Binder substitutions against a bacterial SRPBCC family protein

Target, an SRPBCC family protein: MPNARMQVTLNADAADVWKVVGPFDAIQTWHPAIGKAELSKDGQRRTLHMPDGSTSVERIVTYDDAAMQYRYAIVDPGPPLKDMLATFTVMSLGGKTVLTWEADFDAVPGAPVDKVKAMLEHIFGAAKPWLVERFGAA

Starting minibinder: MKIKLSEEERKKLDEILKEFFEVLDEVDAKESREEKFEKLLDVITKLAEQEVLPHFYLALFFNAAKYDLSKEEEKEALKKEILKVLKKLI

The two are predicted to dock like this:
């Protein structure tokens, strides 16, 4: 199964990083391409608002606060993705943080897998500058 | 939300949009679905590499599978959507 992955090491305690990035709607504060994110009443879905007025709905598959990890899926059709499962992990390493954002996915029929992978890695990587500025490079 | 662009940023965006519309106009019904999709994703990637409009490429990526570029009306619909999004942003 194709996989897209981003990892960054931050000069901060993992619990401090998780407090900022762990809430499911927090992505609107730390990702430059996401201007607005709204939680459903039960907290199990986030709606991402695009500049054209369209939306993308994502749902929690697992949320493990003790492990500082959540996994989520895209609910809506539209992106060139099929059966995507994303994993967002904050991990302590020697008093610093390793943040990993990855997705297992299939591309929709006709979509070049390598191009879809590269775009996902660009989307994940777009968060790095904010994270490094906020928490320090390690 | 409105974003102000410098003269240089506006010129660069115009060049990329011109390339994108040219790619859409040059899509041939005889090309494979994979070739058409690759052209679309290549232009979205170029937009994503620009620091000016980070929200713009995301909207295109999340809607990329909705368009059948073998159909002229869908090419025109995509051009109109791009221009509509830009009007909201700048």
């Amino acid at each position: 199964m194709p996989n897209a992955r981003m990892q960054v090491t931050l000069n901060a305690d993992a619990a401090d990083v998780w407090k900022v990035v762990g809430p499911f709607d927090a992505i609107q504060t730390w990702h430059p391409a996401i201007g607005k994110a709204e939680l459903s009443k039960d907290g199990q879905r986030r709606t991402l608002h695009m500049p054209d007025g369209s939306t993308s709905v994502e749902r929690i598959v697992t949320y493990d606060d003790a492990a500082m990890q959540y996994r989520y899926a895209i609910v809506d059709p539209g992106p060139p993705l099929k059966d995507m499962l994303a994993t967002f992990t904050v991990m302590s390493l020697g008093g610093k943080t390793v943040l990993t954002w990855e997705a297992d996915f299939d591309a929709v029929p006709g979509a070049p897998v390598d191009k879809v992978k590269a775009m996902l890695e660009h989307i994940f990587g777009a968060a790095k500058p904010w994270l490094v500025e906020r928490f320090g490079a390690a | 939300m409105k974003i102000k662009l410098s003269e240089e940023e506006r010129k660069k965006l115009d060049e990329i949009l011109k390339e994108f519309f040219e790619v859409l106009d040059e899509v041939d019904a005889k090309e494979s679905r994979e070739e058409k999709f690759e052209k679309l994703l290549d232009v979205i990637t170029k937009l994503a590499e620009q620091e000016v409009l980070p929200h713009f490429y995301l909207a295109l990526f999340f809607n990329a599978a909705k368009y059948d570029l073998s159909k002229e009306e869908e090419k025109e619909a995509l051009k109109k959507e791009i221009l509509k999004v830009l009007k909201k942003l700048i």

All structures and binding changes here are a model's predictions for each variant, not measurements.

Trial 1. Problem: The binder takes R to Q at position 33, F to W at 61 and L to I at 89. R33 grazes target P109 and G110, F61 rests on target P80, M119, L120 and I123, and L89 on target P51. Is the variant a poorer binder than the parent sequence, the best design so far? Solution: Yes, a poorer one is predicted. No reliable placement emerges; tryptophan may be too bulky for this hydrophobic patch.

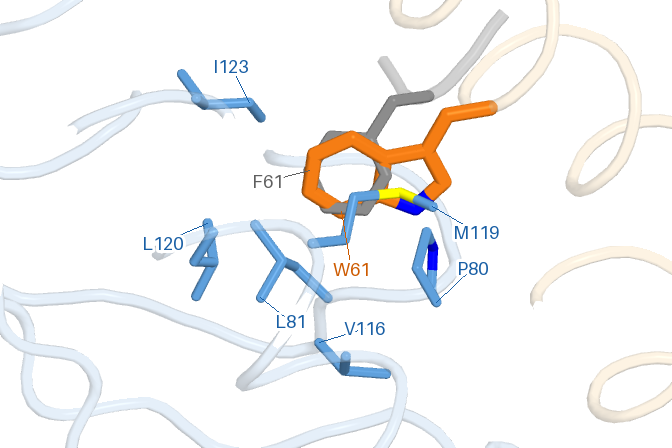
F to W at 61 near target P80, M119 and I123, with the old side chain gray, the new one orange and target residues blue. Only one of the repeated predictions is pictured each time, with dashes for its possible hydrogen bonds; the description keeps to bonds found in a majority of the models.

Trial 2. Problem: Take E to D at position 38, A to G at 65 and V to R at 85. E38 touches target P112 and K115, A65 hydrogen-bonds backbone to backbone with target G78, and V85 touches target D52. Would these hurt the binder's grip? Solution: No, they are predicted to improve it, and all three enter the parent sequence. Those contacts persist, and D38 adds a salt bridge to target K115. Arginine beside an aspartate may also help.

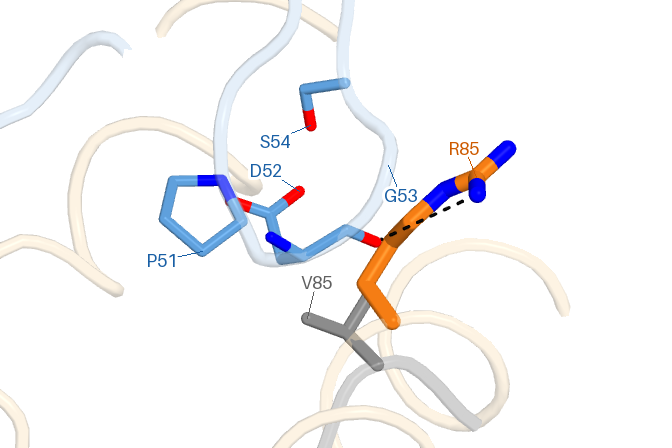
V to R at 85 beside target D52.

Trial 3. Problem: Take D to N at position 42, L to Y at 58 and K to R at 66. D42 forms a salt bridge with target K115, L58 meets target I123, and K66 target G78. Is this likely to harm binding? Solution: Yes, harm is predicted. Y58 gains hydrogen bonds to target H122, but N42 loses the salt bridge and R66 makes only light contact. The lost charge pair may outweigh the gains.

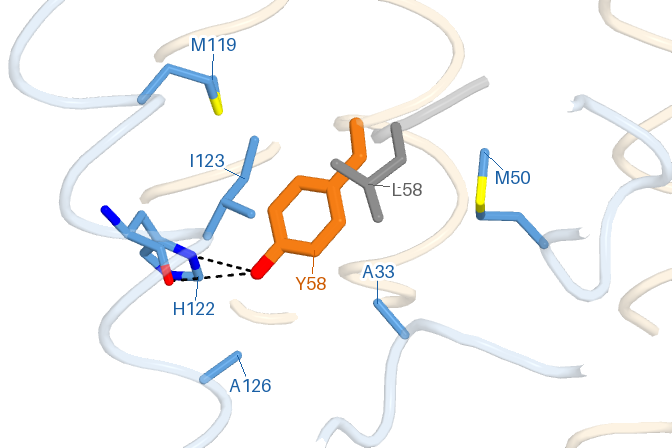
L to Y at 58 among target A33, M119, H122 and I123.

Trial 4. Problem: Take D to W at position 42, F to Q at 62 and K to Y at 88. D42 pairs with target K115, F62 lies against target M50 and P79, and K88 against target D52. Could you say whether this hurts the interaction? Solution: Yes, it is predicted to hurt badly. Y88 reaches target P51, but W42 has no stable partner and Q62 trades its packing for a backbone hydrogen bond to target G78. Losing both charge pairing and hydrophobic contact probably matters.

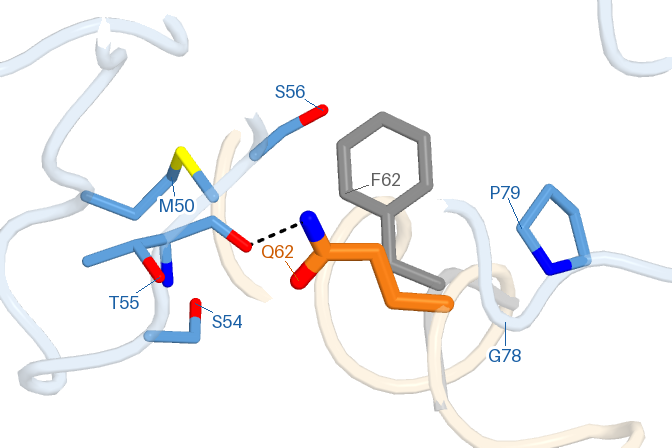
F to Q at 62 near target M50, G78 and P79.

Trial 5. Problem: Take E to T at position 34, A to L at 64 and R to E at 85. E34 touches target G110, A64 brushes target G78, and R85 meets target D52. Does binding rise? Solution: No, predicted binding falls. T34 gains a hydrogen bond to the backbone of target G110 and L64 remains peripheral, while E85 sits near target D52, suggesting repulsion between like charges.

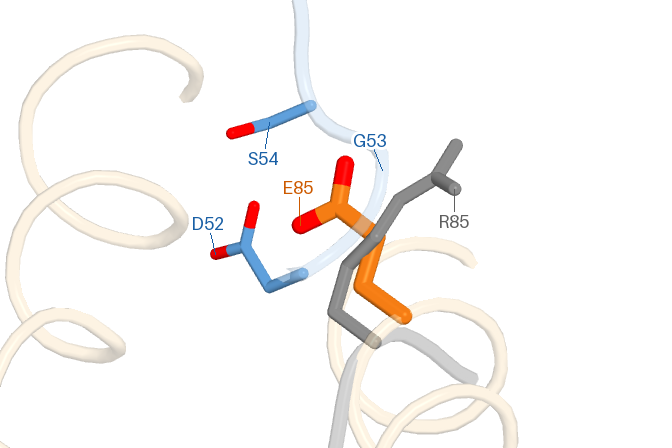
R to E at 85 beside target D52.

Trial 6. Problem: Take A to E at positions 48 and 59, and R to E at 85. A48 rests on target H122, A59 skims target D52 and S54, and R85 meets target D52. Which way does binding move? Solution: Steeply downward in the prediction, with no dependable complex. Two new carboxylates near target D52 could repel it, and position 48 may lack room for glutamate.

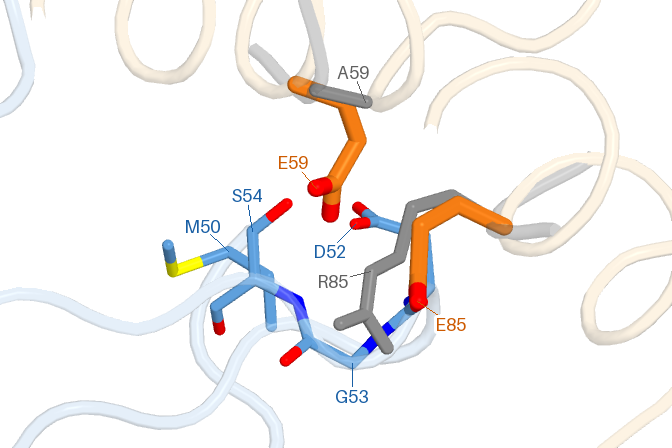
R to E at 85 and A to E at 59 near target D52 and S54, laid onto the parent's pose.

Trial 7. Problem: Take F to T at position 37, Y to L at 57 and F to Y at 61. F37 covers target P80, V108, G110 and A111; Y57 and F61 both press on target M119 and I123. Is the variant a poorer binder? Solution: Yes, far poorer by prediction, with no settled position on the target. Removing two rings and bringing a hydroxyl into a nonpolar patch plausibly undermines packing.

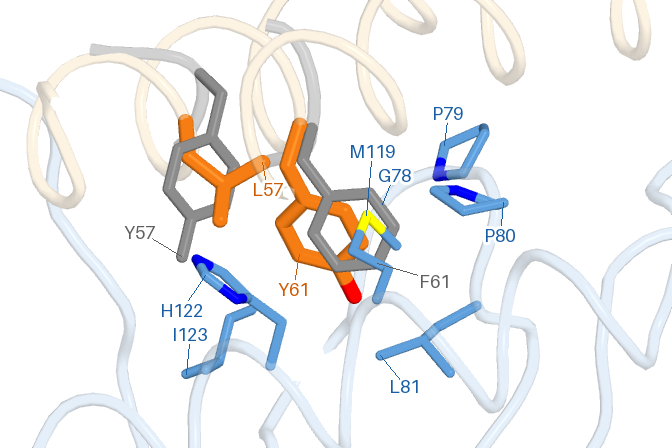
F to Y at 61 and Y to L at 57 near target P80, M119, H122 and I123.

Trial 8. Problem: Take I to V at position 44, F to I at 61 and R to F at 85. I44 and F61 share target M119, and R85 meets target D52. Would this hurt the grip? Solution: Yes, it is expected to weaken greatly. The model cannot place the binder with confidence. Smaller side chains may leave gaps around target M119, and phenylalanine offers an aspartate no countercharge.

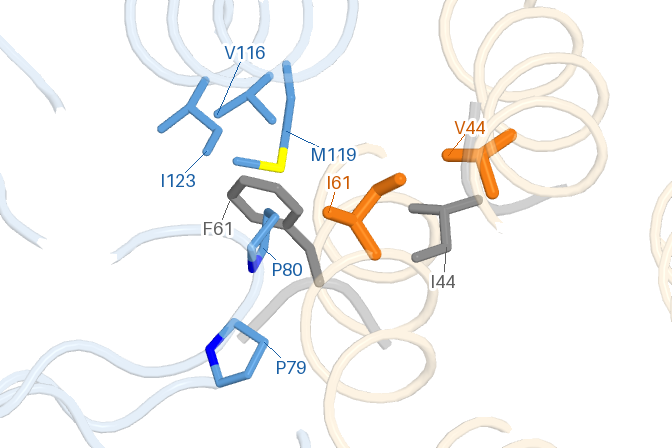
F to I at 61 and I to V at 44 around target M119.

Trial 9. Problem: Take I to T at position 44, N to K at 63 and G to V at 65. I44 touches target M119, N63 grazes target S54 and G78, and G65 hydrogen-bonds to the latter's backbone. Is harm likely? Solution: Yes, severe harm is predicted, and no trustworthy arrangement appears. Branched valine may obstruct the close backbone approach that alanine and glycine allow.

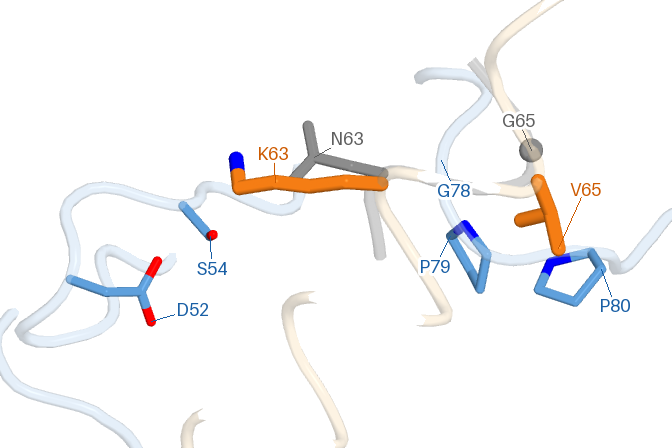
G to V at 65 and N to K at 63 near target S54 and G78, laid onto the parent's pose.

Trial 10. Problem: Take E to D at position 34, D to T at 38 and I to T at 44. E34 touches target G110, D38 pairs with target K115, and I44 meets target M119. Could you say whether the interaction suffers? Solution: Yes, the model says it does. T44 keeps its contact, but D34 only skims the target and T38 loses the salt bridge, a likely cost.

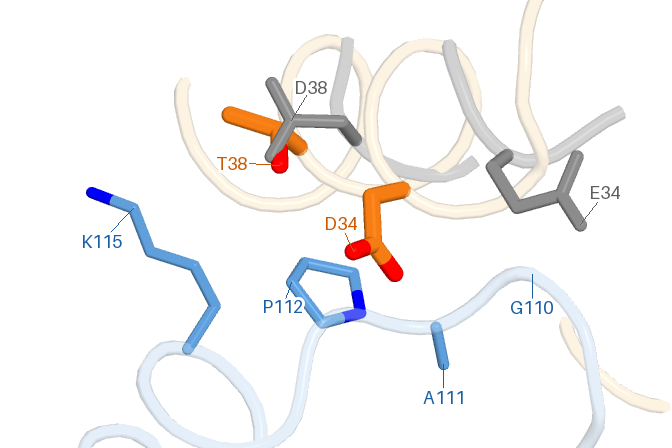
E to D at 34 and D to T at 38 near target G110, P112 and K115.

Trial 11. Problem: Take D to P at position 38, Y to K at 57 and G to T at 65. D38 pairs with target K115, Y57 lies across target M119, H122 and I123, and G65 bonds to target G78. Determine whether binding rises. Solution: No, predicted binding falls sharply, leaving no credible complex. Proline may disrupt the binder's second helix, lysine puts charge on a largely nonpolar surface, and threonine may crowd the backbone contact.

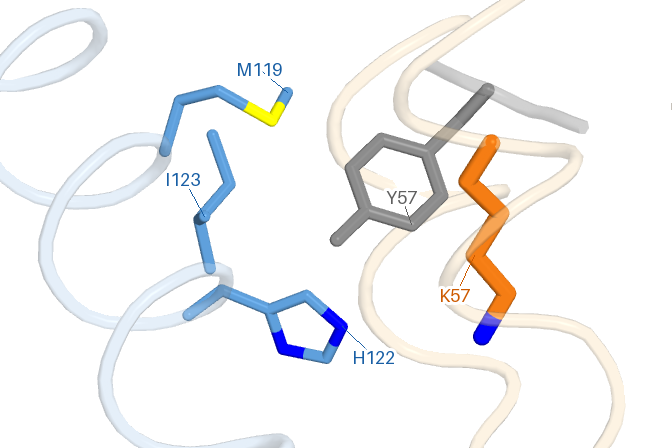
Y to K at 57 beside target M119, H122 and I123.

Trial 12. Problem: Take F to N at position 61, N to L at 63 and K to T at 66. F61 spans target P80, M119 and I123, while N63 grazes target G78 and K66 rests on it. In which direction does binding change? Solution: Far downward, the model predicts, and the binder's placement is uncertain. Small, polar asparagine probably cannot replace the ring's hydrophobic packing.

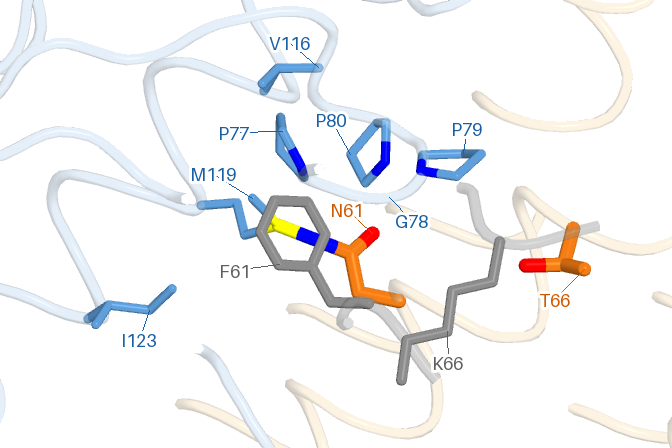
F to N at 61 and K to T at 66 near target G78, P80, M119 and I123.

Trial 13. Problem: Take R to N at position 33, A to E at 48 and L to I at 89. R33 brushes target P109, A48 rests on target H122, and L89 on target P51 and D52. Is this a poorer binder? Solution: Yes, a much poorer one is predicted, with no reliable placement. Glutamate may be too large at 48, though isoleucine at 89 also recurs from an earlier losing variant.

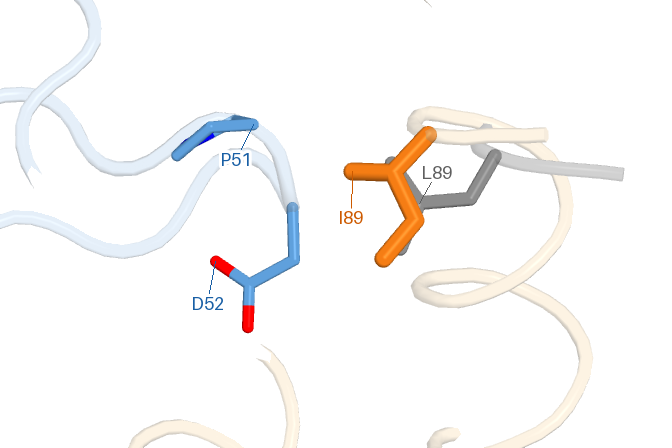
L to I at 89 beside target P51 and D52.

Trial 14. Problem: Take T to L at position 45, A to I at 59 and K to R at 66. T45 scarcely reaches target M119, A59 skims target D52 and S54, and K66 touches target G78. Would this hurt the grip? Solution: No, improvement is predicted, and all three join the parent sequence. L45 nestles against target K115, A118 and M119, and I59 against target D52, while R66 makes only light contact. Larger nonpolar side chains probably fill unused space.

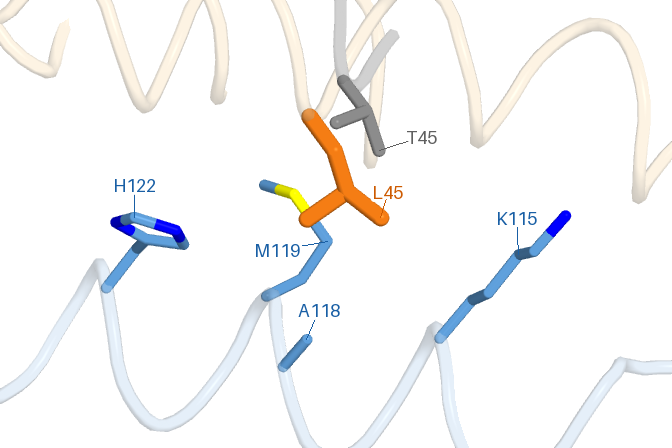
T to L at 45 beside target K115, A118 and M119.

Trial 15. Problem: Take F to M at position 37, L to K at 53 and F to M at 62. F37 now touches target P80, A111 and P112, L53 has no stable target partner, and F62 only brushes target P79, L81 and I123. Is this likely to be harmful? Solution: No, a large benefit is predicted, and all three are carried forward. M37 keeps only target P112, K53 stays out of contact, and M62 settles against target M50. Flexible methionines may fit better, but the contacts do not explain so large a gain.

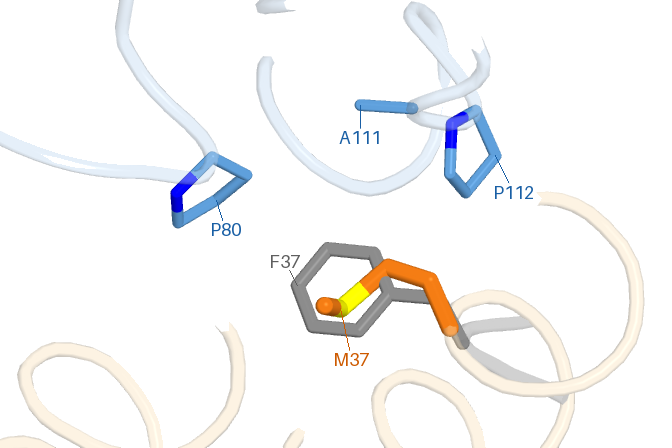
F to M at 37 near target P80, A111 and P112.

Trial 16. Problem: Take K to R at position 11, I to L at 44 and A to V at 48. K11 has no lasting target contact, I44 meets target M119, and A48 target H122. Could you say whether this hurts the interaction? Solution: Yes, it is predicted to hurt greatly. R11 stays clear, and L44 and V48 both touch target M119, but L45 loses target A118. Extra bulk at 48 may displace the binder's helix.

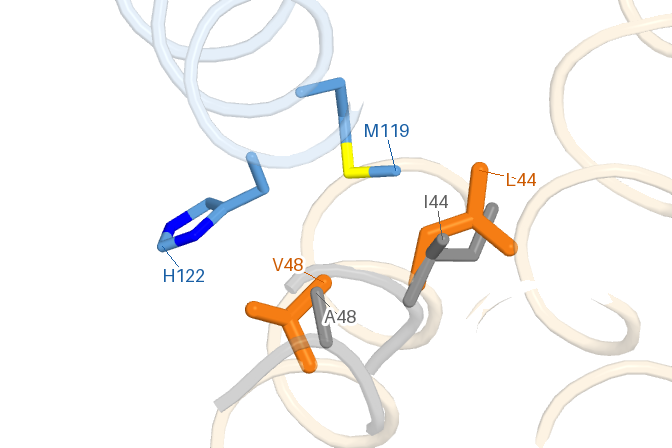
A to V at 48 and I to L at 44 near target M119 and H122.

Trial 17. Problem: Take A to V at position 48, L to T at 58 and M to F at 62. A48 touches target H122, L58 target I123, and M62 target M50. Does binding rise? Solution: No, predicted binding drops steeply. V48 adds target M119, T58 retains target I123, and F62 shifts from target M50 to I123. Y57 also loses target H122, consistent with crowding by valine, though no substitution is isolated.

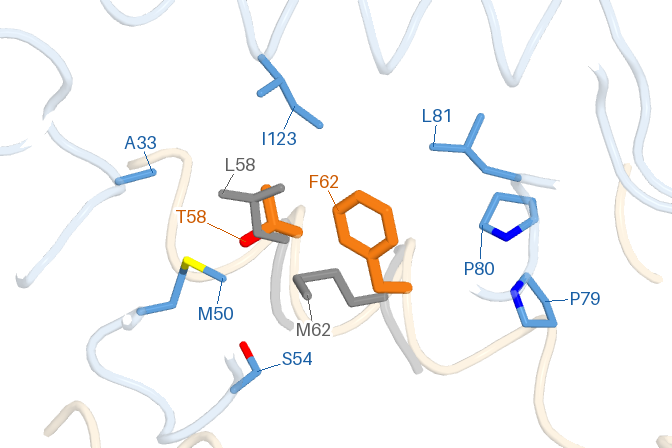
M to F at 62 and L to T at 58 near target M50 and I123.

The best design comes from trial 15 and is predicted to bind far better than the start: MKIKLSEEERKKLDEILKEFFEVLDEVDAKESREEKMDKLLDVILKLAEQEVKPHFYLILFMNAGRYDLSKEEEKEALKKEILKRLKKLI

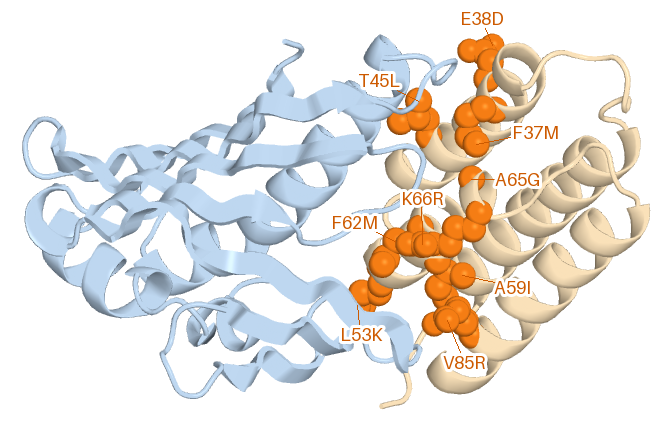
The final complex, with the target pale blue, the binder pale orange and side chains changed from the start as orange spheres.

Because substitutions always come in threes, individual preferences remain inferences. The predictions favor hydrophobic cover for the target helix bearing M119, H122 and I123, supplied by binder I44, L45, Y57, L58 and F61, with a small alanine at 48. They favor acidic binder residues at 38 and 42 to pair with target K115, and arginine at 85, which forms a salt bridge with target D52 in the final model. Binder M37 against target P112, M62 against target M50, and P54 and H55 against target P32 and A33 extend the interface.

The predictions disfavor replacing binder F61, enlarging A48, putting branched side chains at 65, removing the acids that face target K115, and adding negative charge near target D52.